Designing a nanobody against a SMODS-associated and fused to various effectors domain-containing protein

Target sequence: MEDMKESWGRKVSPVFVLEVGRPIVSSAASQLGESEKDLTVLSVPRTITETEIPKIAAKAYKMIMELGRGGETVTVILSGPLALAFELGQAIGLSHVNIVLYQFTSGKYFKVPPLTREDLFR

Starting nanobody sequence: QVKLQQSGGGLVQPGGSLRLSCAASESINRNDIMGWYRQAPGNQRELVATITGIGYADYADSVKGRFTISRDNAKNTVYLQMNNLEPGDTAVYYCNLKDIRNFDGDINYWGQGTQVTVSS

A model of the two together, with the target as the first chain:
């Protein structure tokens, strides 16, 4: 994992972690075979209000855009309110940056298969 | 908690070169933005160059093409290569590390300062 020096699936790829409330950085790094210092993190280690959601989404968006500036696909791991994830997803959808999502379920991170045109239109 | 130890600097003639170094006491992270600032007597501290955790560098207009910032993550060190120095570059140069991980506020760490003097 760390010994292979490869990121998930292909090349070294930047990893962005948004953690709101519970800390997830250590477990995410461990499961992905990354050092914590090689992750880009935005942390809000507290409960947030609805008025903070757009501000946090905007900052997360800017950090993701910077990571993907060279055309790299950005791995994104999120923890926090559903509304935050939704607003961030809308913002990313307006960009040209490709992402790979991971979801935390029952103590593990699972890669979410990419949504395809076929999935949408059959 | 991070300590930044600077080295390099000194007196140089116009047109000369110097290389500044700044070593961090702990591993530098991808969230860490490192940079160099300078302050001449009677002036405010001004930005010279920054480099992001993924290696994107930005420079003040006054030093573009003459100065190069770089980082060596294995040595936890950032460098400023200063070429074609001018008397206007005379200042105390400060290394900065900015941790932008926490939404509620950035944490800034500063080096002790290194004098650079450019005179004939």
């Amino acid at each position: 994992m760390e010994d292979m020096k490869e990121s998930w699936g292909r090349k070294v790829s930047p990893v962005f972690v948004l953690e709101v409330g519970r800390p997830i950085v250590s477990s995410a790094a461990s499961q992905l075979g990354e050092s914590e210092k090689d992750l880009t993190v935005l942390s809000v280690p507290r409960t947030i209000t609805e008025t903070e959601i757009p501000k946090i989404a905007a900052k997360a968006y800017k950090m993701i855009m910077e990571l993907g500036r060279g055309g790299e696909t950005v791995t994104v791991i999120l923890s926090g309110p559903l509304a935050l994830a939704f607003e961030l997803g809308q913002a990313i959808g307006l960009s040209h940056v490709n992402i790979v999502l991971y979801q935390f379920t029952s103590g593990k991170y699972f890669k979410v298969p990419p949504l395809t045109r076929e999935d949408l239109f059959r | 908690q991070v300590k930044l130890q600077q080295s390099g600097g000194g007196l140089v003639q116009p047109g000369g070169s110097l290389r500044l170094s700044c070593a961090a006491s702990e591993s530098i992270n991808r969230n860490d933005i490192m940079g160099w600032y300078r302050q001449a007597p009677g002036n405010q501290r001004e930005l010279v160059a920054t480099i992001t955790g993924i290696g994107y560098a930005d420079y003040a207009d006054s030093v573009k093409g003459r100065f190069t910032i770089s980082r060596d993550n294995a040595k936890n060190t950032v460098y400023l290569q200063m070429n074609n120095l001018e008397p206007g570059d005379t200042a105390v140069y400060y290394c900065n590390l900015k941790d932008i991980r926490n939404f509620d506020g950035d944490i800034n760490y500063w080096g002790q300062g290194t004098q650079v003097t450019v005179s004939s």

The site on the target included a strand running through T40 to V44, with K37, D38 and R46 on either side, and a helical stretch bearing K55, K59, M63, E66, L67 and R69. Residues are numbered sequentially along each chain, without an antibody scheme. All structures and binding effects described here were computed, and none was measured in an experiment.

In the starting nanobody, CDR1 residues N29, R30 and N31 lay along target K37 to V41. In CDR2, I54 rested on target L67, while Y56 met target E66, R69 and G70. In CDR3, R101 and F103 made backbone hydrogen bonds with target S43, and D104 formed a salt bridge with target R46. Each variant was compared with its parent, the best design up to that point.

The first variant, I100D in CDR3, was predicted to strengthen binding. The isoleucine had only grazed target V41, K59 and M63, and the aspartate grazed these and L42. Elsewhere, binder Y56 lost its packing against target E66, and binder D58 came near that like charge. These contacts did not explain the gain, although an acid may suit the neighborhood of the positive K59. This variant became the parent.

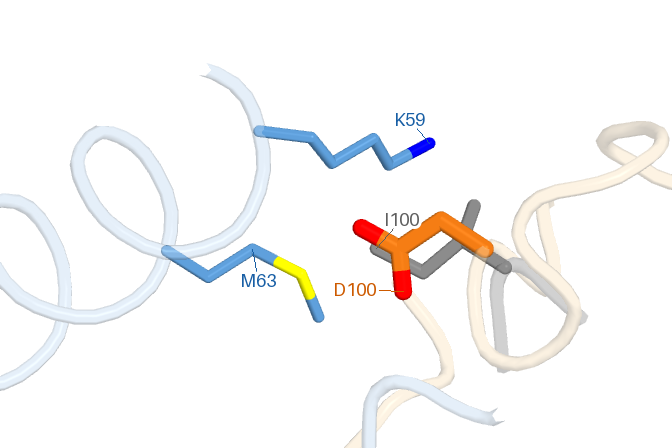
I100D beside target K59 and M63, with the old side chain gray, the new one orange and target residues blue. These views use one predicted model apiece and draw its polar contacts as dashes; the text counts only contacts that most of the models share.

R101L, also in CDR3, was far less likely to bind, by the model. The arginine had lain against target V41 and paired its backbone with target S43, but the leucine variant could not be placed reliably on the target. Leucine has the same backbone groups, so the long, charged side chain probably helped to establish the pose.

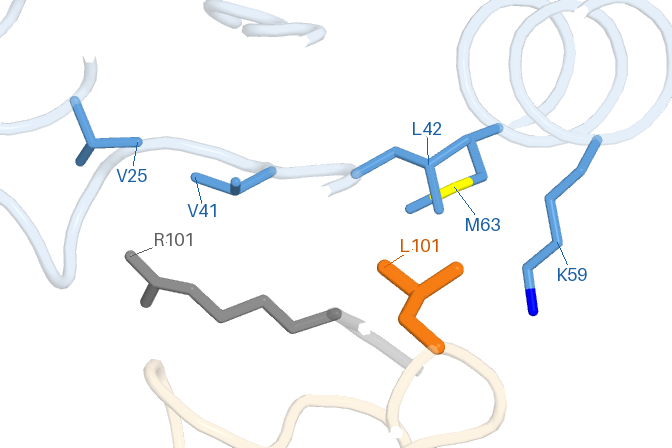
R101L laid onto the parent's pose, with target V25, V41, L42, K59 and M63.

The CDR3 edit D106W was predicted to diminish binding sharply. The aspartate had formed a salt bridge with target K59, whereas the tryptophan found no lasting partner. Binder D100 took up a bridge to K59, but binder R30 lost its contacts with target D38 and L39, and binder T52 came away from target E66. The substitute bridge apparently could not offset these losses.

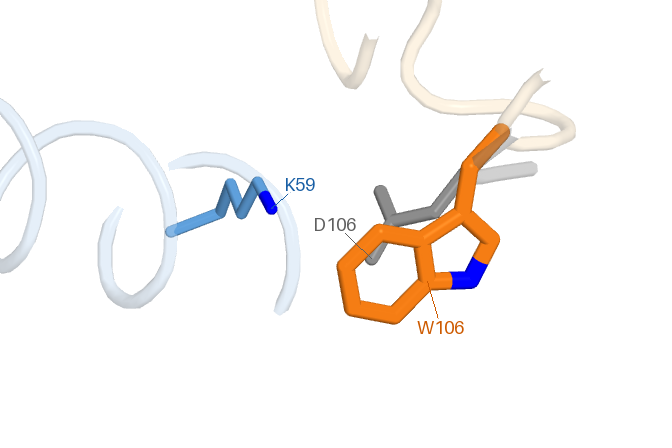
D106W with target K59.

In CDR2, Y56H was superior by the score. The tyrosine had rested against target R69 and G70 and hydrogen-bonded to the G70 backbone. The histidine stayed against R69, settled onto E66, and hydrogen-bonded to E72 and to both the side chain and backbone of E66. Binder T52 also gained a hydrogen bond to E66. A compact ring with polar nitrogens seemed well suited to these target glutamates, and the edit was carried forward.

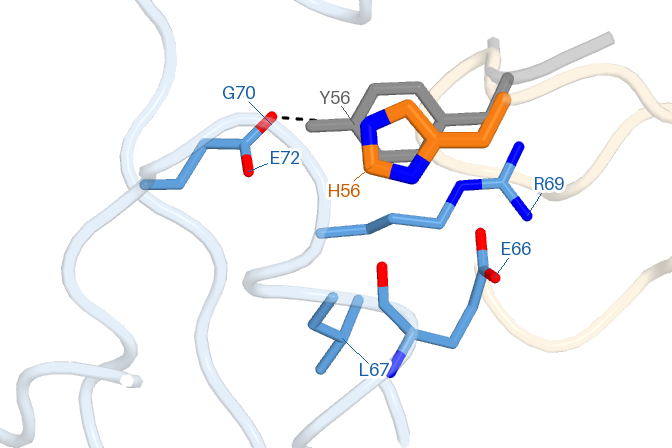
Y56H among target E66, L67, R69, G70 and E72.

I54F, in the same loop, was predicted to weaken binding. The isoleucine had nestled against target P14 and L67. The phenylalanine kept L67 but exchanged P14 for T40, and the hydrogen bond from binder T52 to target E66 disappeared. The flat ring probably fitted this hydrophobic patch less well than the branched chain.

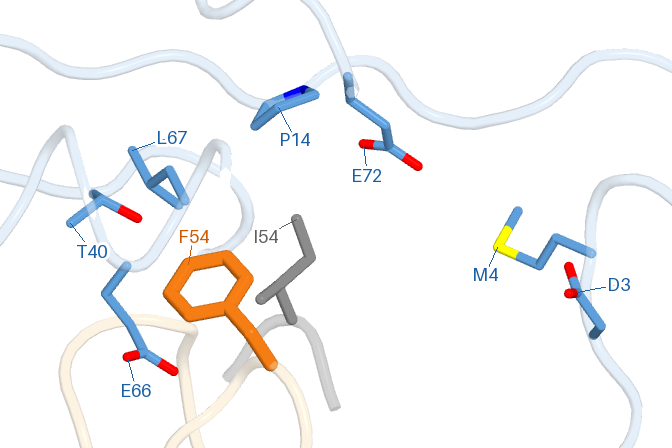
I54F with target D3, M4, P14, T40, E66, L67 and E72.

The neighboring edit G55D was inferior by the score. Neither residue held a steady contact with the target, so the contacts offered no explanation. The loop may have needed glycine's flexibility, or the added charge may have been unwelcome near the target's acidic N-terminus.

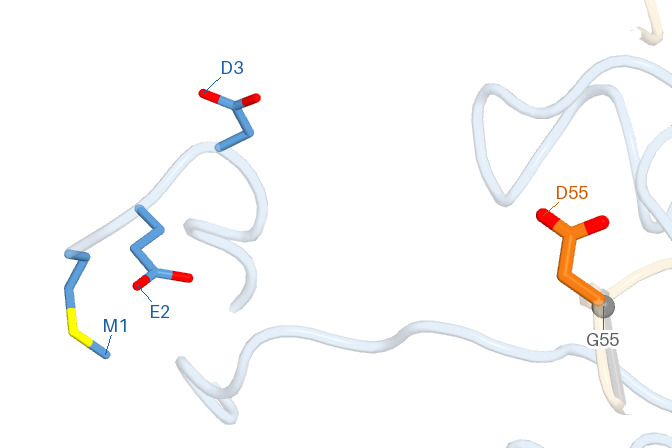
G55D near target M1, E2 and D3.

Back in CDR3, D100L was predicted to weaken binding greatly. Leucine brushed the same target residues as aspartate had: V41, L42, K59 and M63. Since aspartate had now outperformed both isoleucine and leucine, its charge or polarity seemed to matter more here than any light hydrophobic contact.

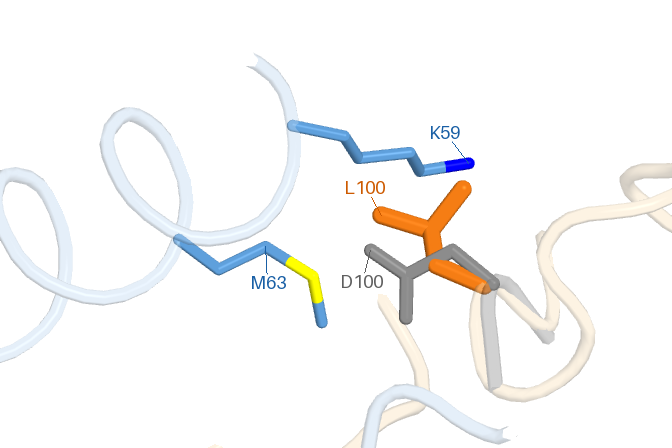
D100L beside target K59 and M63.

With G53D in CDR2, the nanobody was much less likely to bind, by the model. Neither residue touched the target consistently, yet the pose moved. Binder T52 lost its hold on target E66, and binder H56 lost its bond to the E66 backbone, while binder R101 gained bonds to the backbone of target E36 and L39. The effect was probably indirect, through the shape of the loop.

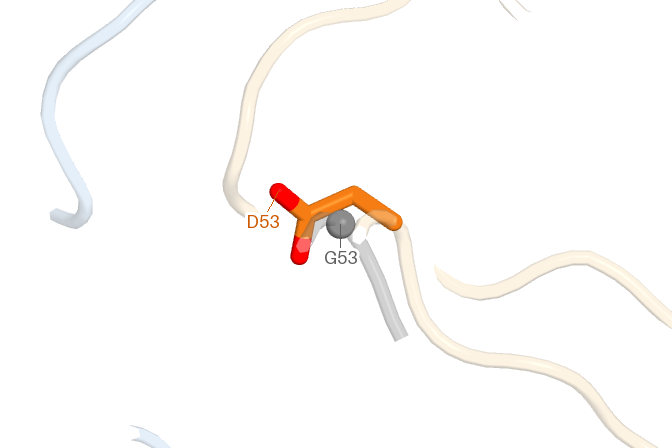
G53D, with no target residue close enough to be drawn.

I54R was predicted to diminish binding. The arginine preserved the contacts with target P14 and L67 and added a salt bridge to target E72. However, the pose shifted, and binder H56 gave up its packing and hydrogen bonds with target E66, gaining a bond to R69 instead. The new bridge seemed to cost more at a neighboring position than it supplied.

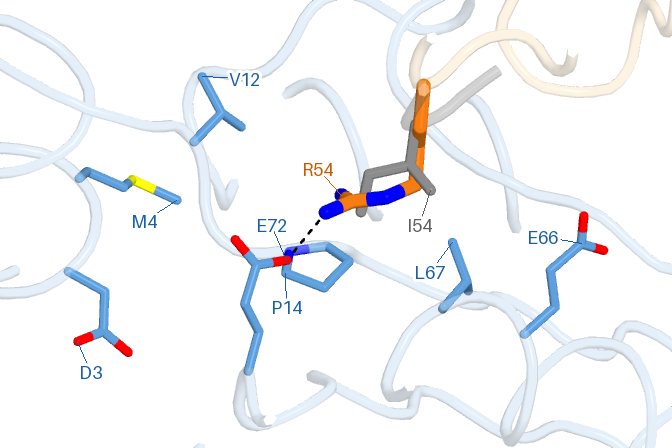
I54R with target D3, M4, V12, P14, E66, L67 and E72.

A variant combining N29W and N31W in CDR1 with R101K in CDR3 was far inferior by the score. W29 reached target E36 as well as K37. W31 still lay on target V41 but lacked the asparagine's contact with T40 and its hydrogen bond to the V41 backbone. K101 retained the contact with V41 and the backbone pairing with S43. Binder I54 gained contact with target E66, but binder T52 lost its hydrogen bond there, and binder D58 lost a salt bridge to target R69. The missing bond at position 31 was a plausible cause, though no single edit could be blamed.

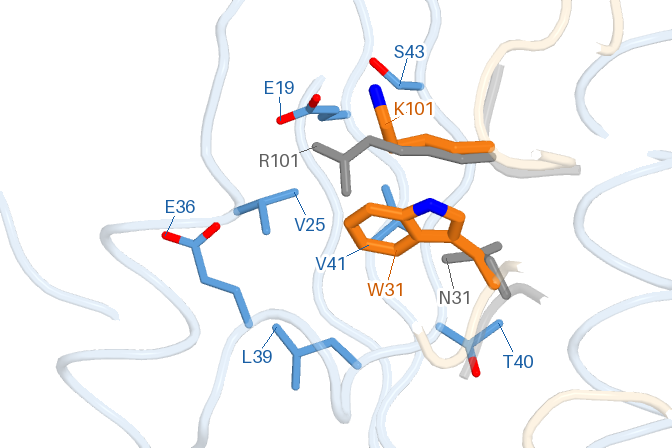
R101K and N31W with target E19, V25, E36, L39, T40, V41 and S43.

G53A was predicted to weaken binding. Like glycine, alanine made no steady target contact, but the links from binder T52 to target E66 and from binder D58 to target R69 were lost. That even a methyl group did this suggested a tight space or a backbone conformation favoring glycine.

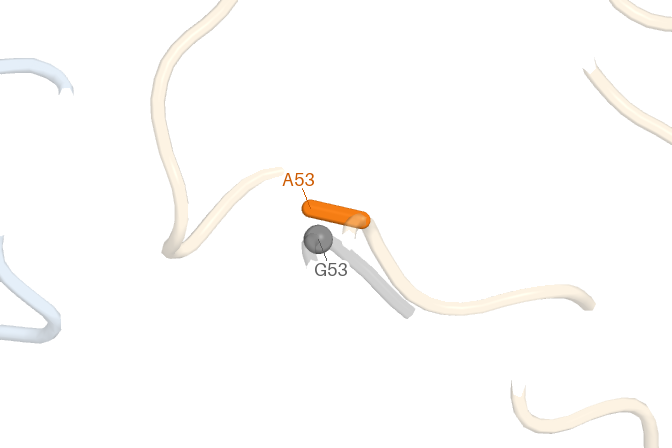
G53A, with no target residue near enough to be shown.

The CDR3 variant D104Q was less likely to bind, by the model. The aspartate had bridged to target R46 while sitting close to the like charge of target E52. Glutamine removed that repulsion but kept only a hydrogen bond to R46. The salt bridge was apparently worth the unfavorable neighbor.

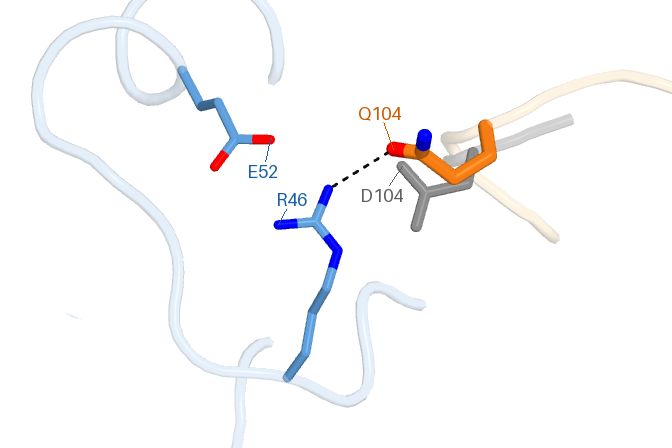
D104Q with target R46 and E52.

T52F in CDR2 was predicted to boost binding. The threonine had both lain against target E66 and hydrogen-bonded to it, and the phenylalanine kept only the packing. A broad ring may have covered the glutamate's carbon chain better, while binder H56 still offered a polar partner. The threonine's bond, lost in several earlier variants, was thus dispensable in itself. This variant became the new parent.

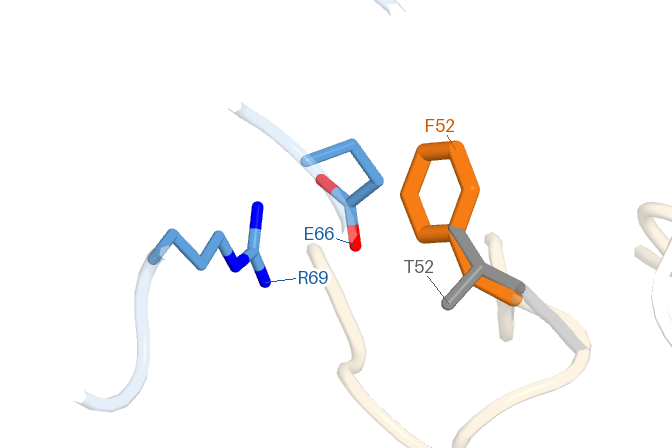
T52F beside target E66 and R69.

Together, A57V in CDR2 and D100F and D104E in CDR3 were predicted to diminish binding severely. In the parent, the A57 backbone had hydrogen-bonded to target R69, D100 had sat lightly near target K59 and M63, and D104 had bridged to target R46. The variant gave no dependable pose. A hydrophobic residue at position 100 had fared poorly before, but the three effects could not be separated.

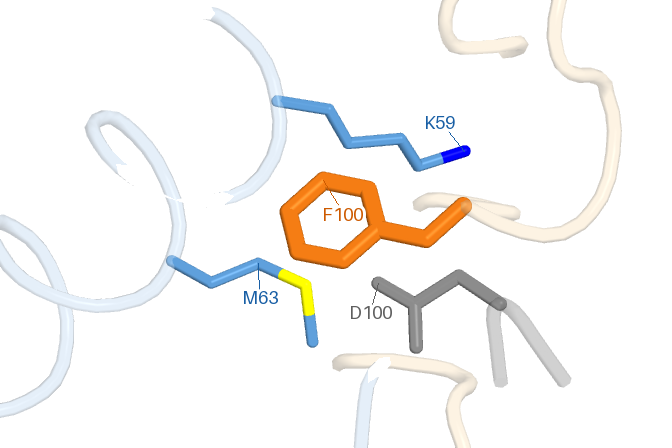
D100F beside target K59 and M63.

The combination of I28L and D32H in CDR1 with K98I in CDR3 was superior by the score. None of the original residues had made steady target contact, and of the replacements only L28 brushed the target, at K37. Binder R30, however, gained a salt bridge with target D38. The edits may have adjusted how CDR1 was presented, although none could be credited alone. All three were carried forward.

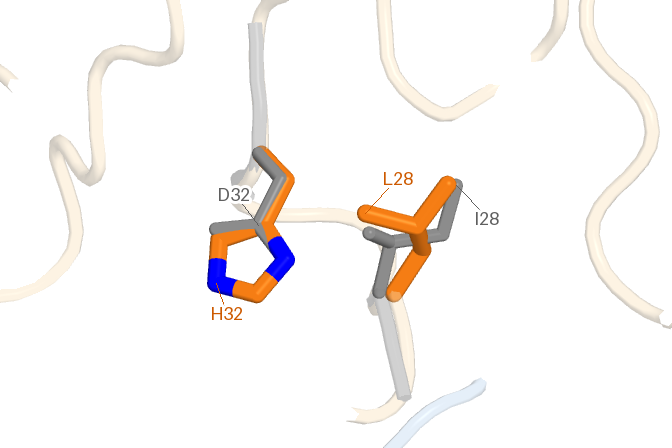
I28L and D32H, with no target residue close enough to be drawn.

G53W in CDR2 was inferior by the score. The tryptophan, like the glycine, found no steady partner on the target. Binder I54 came away from target P14 and L67, and binder R30 lost a hydrogen bond to the backbone of target D38. As with aspartate and alanine, a side chain here appeared to disturb contacts made by other residues.

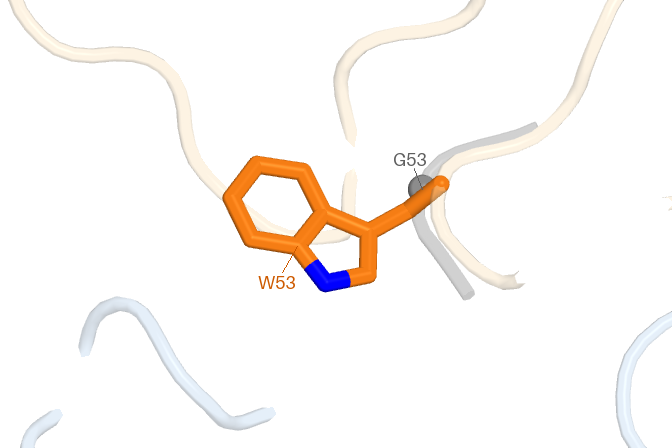
G53W, with no target residue within drawing range.

The best design overall carried I28L, D32H, T52F, Y56H, K98I and I100D. It was far superior to the starting nanobody by the score, and its interface was modelled with confidence.

Final nanobody sequence: QVKLQQSGGGLVQPGGSLRLSCAASESLNRNHIMGWYRQAPGNQRELVATIFGIGHADYADSVKGRFTISRDNAKNTVYLQMNNLEPGDTAVYYCNLIDDRNFDGDINYWGQGTQVTVSS

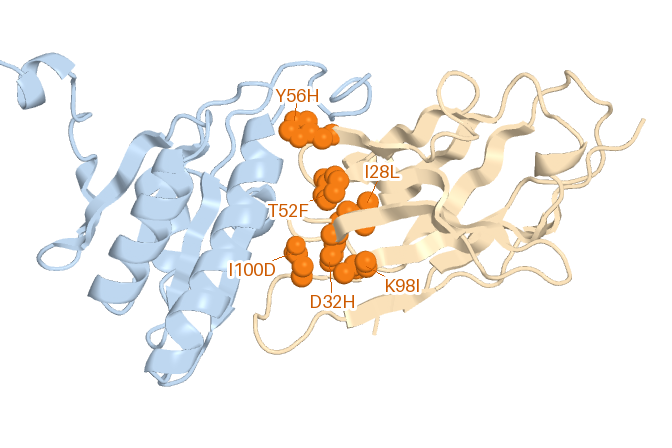
The final complex, with the target pale blue, the nanobody pale orange and the side chains that differ from the start as orange spheres.

For this target, the predictions favored a binder that followed the exposed strand and matched the charges around it. Binder R30 and N31 held target K37 to V41, while R101 and F103 paired with the S43 backbone, and the F103 ring lay against target V44, K55, I56 and K59. Aspartates were preferred at binder position 104, facing target R46, and at 100 and 106, near target K59. Around target E66, L67 and R69, the model favored phenylalanine at binder position 52, isoleucine at 54 and histidine at 56, with binder D58 bridging to R69. It disfavored replacing the binder's glycines at 53 and 55, putting hydrophobic side chains at 100, 101 or 106, neutralizing position 104, and placing a larger residue at 54, even one that added a salt bridge.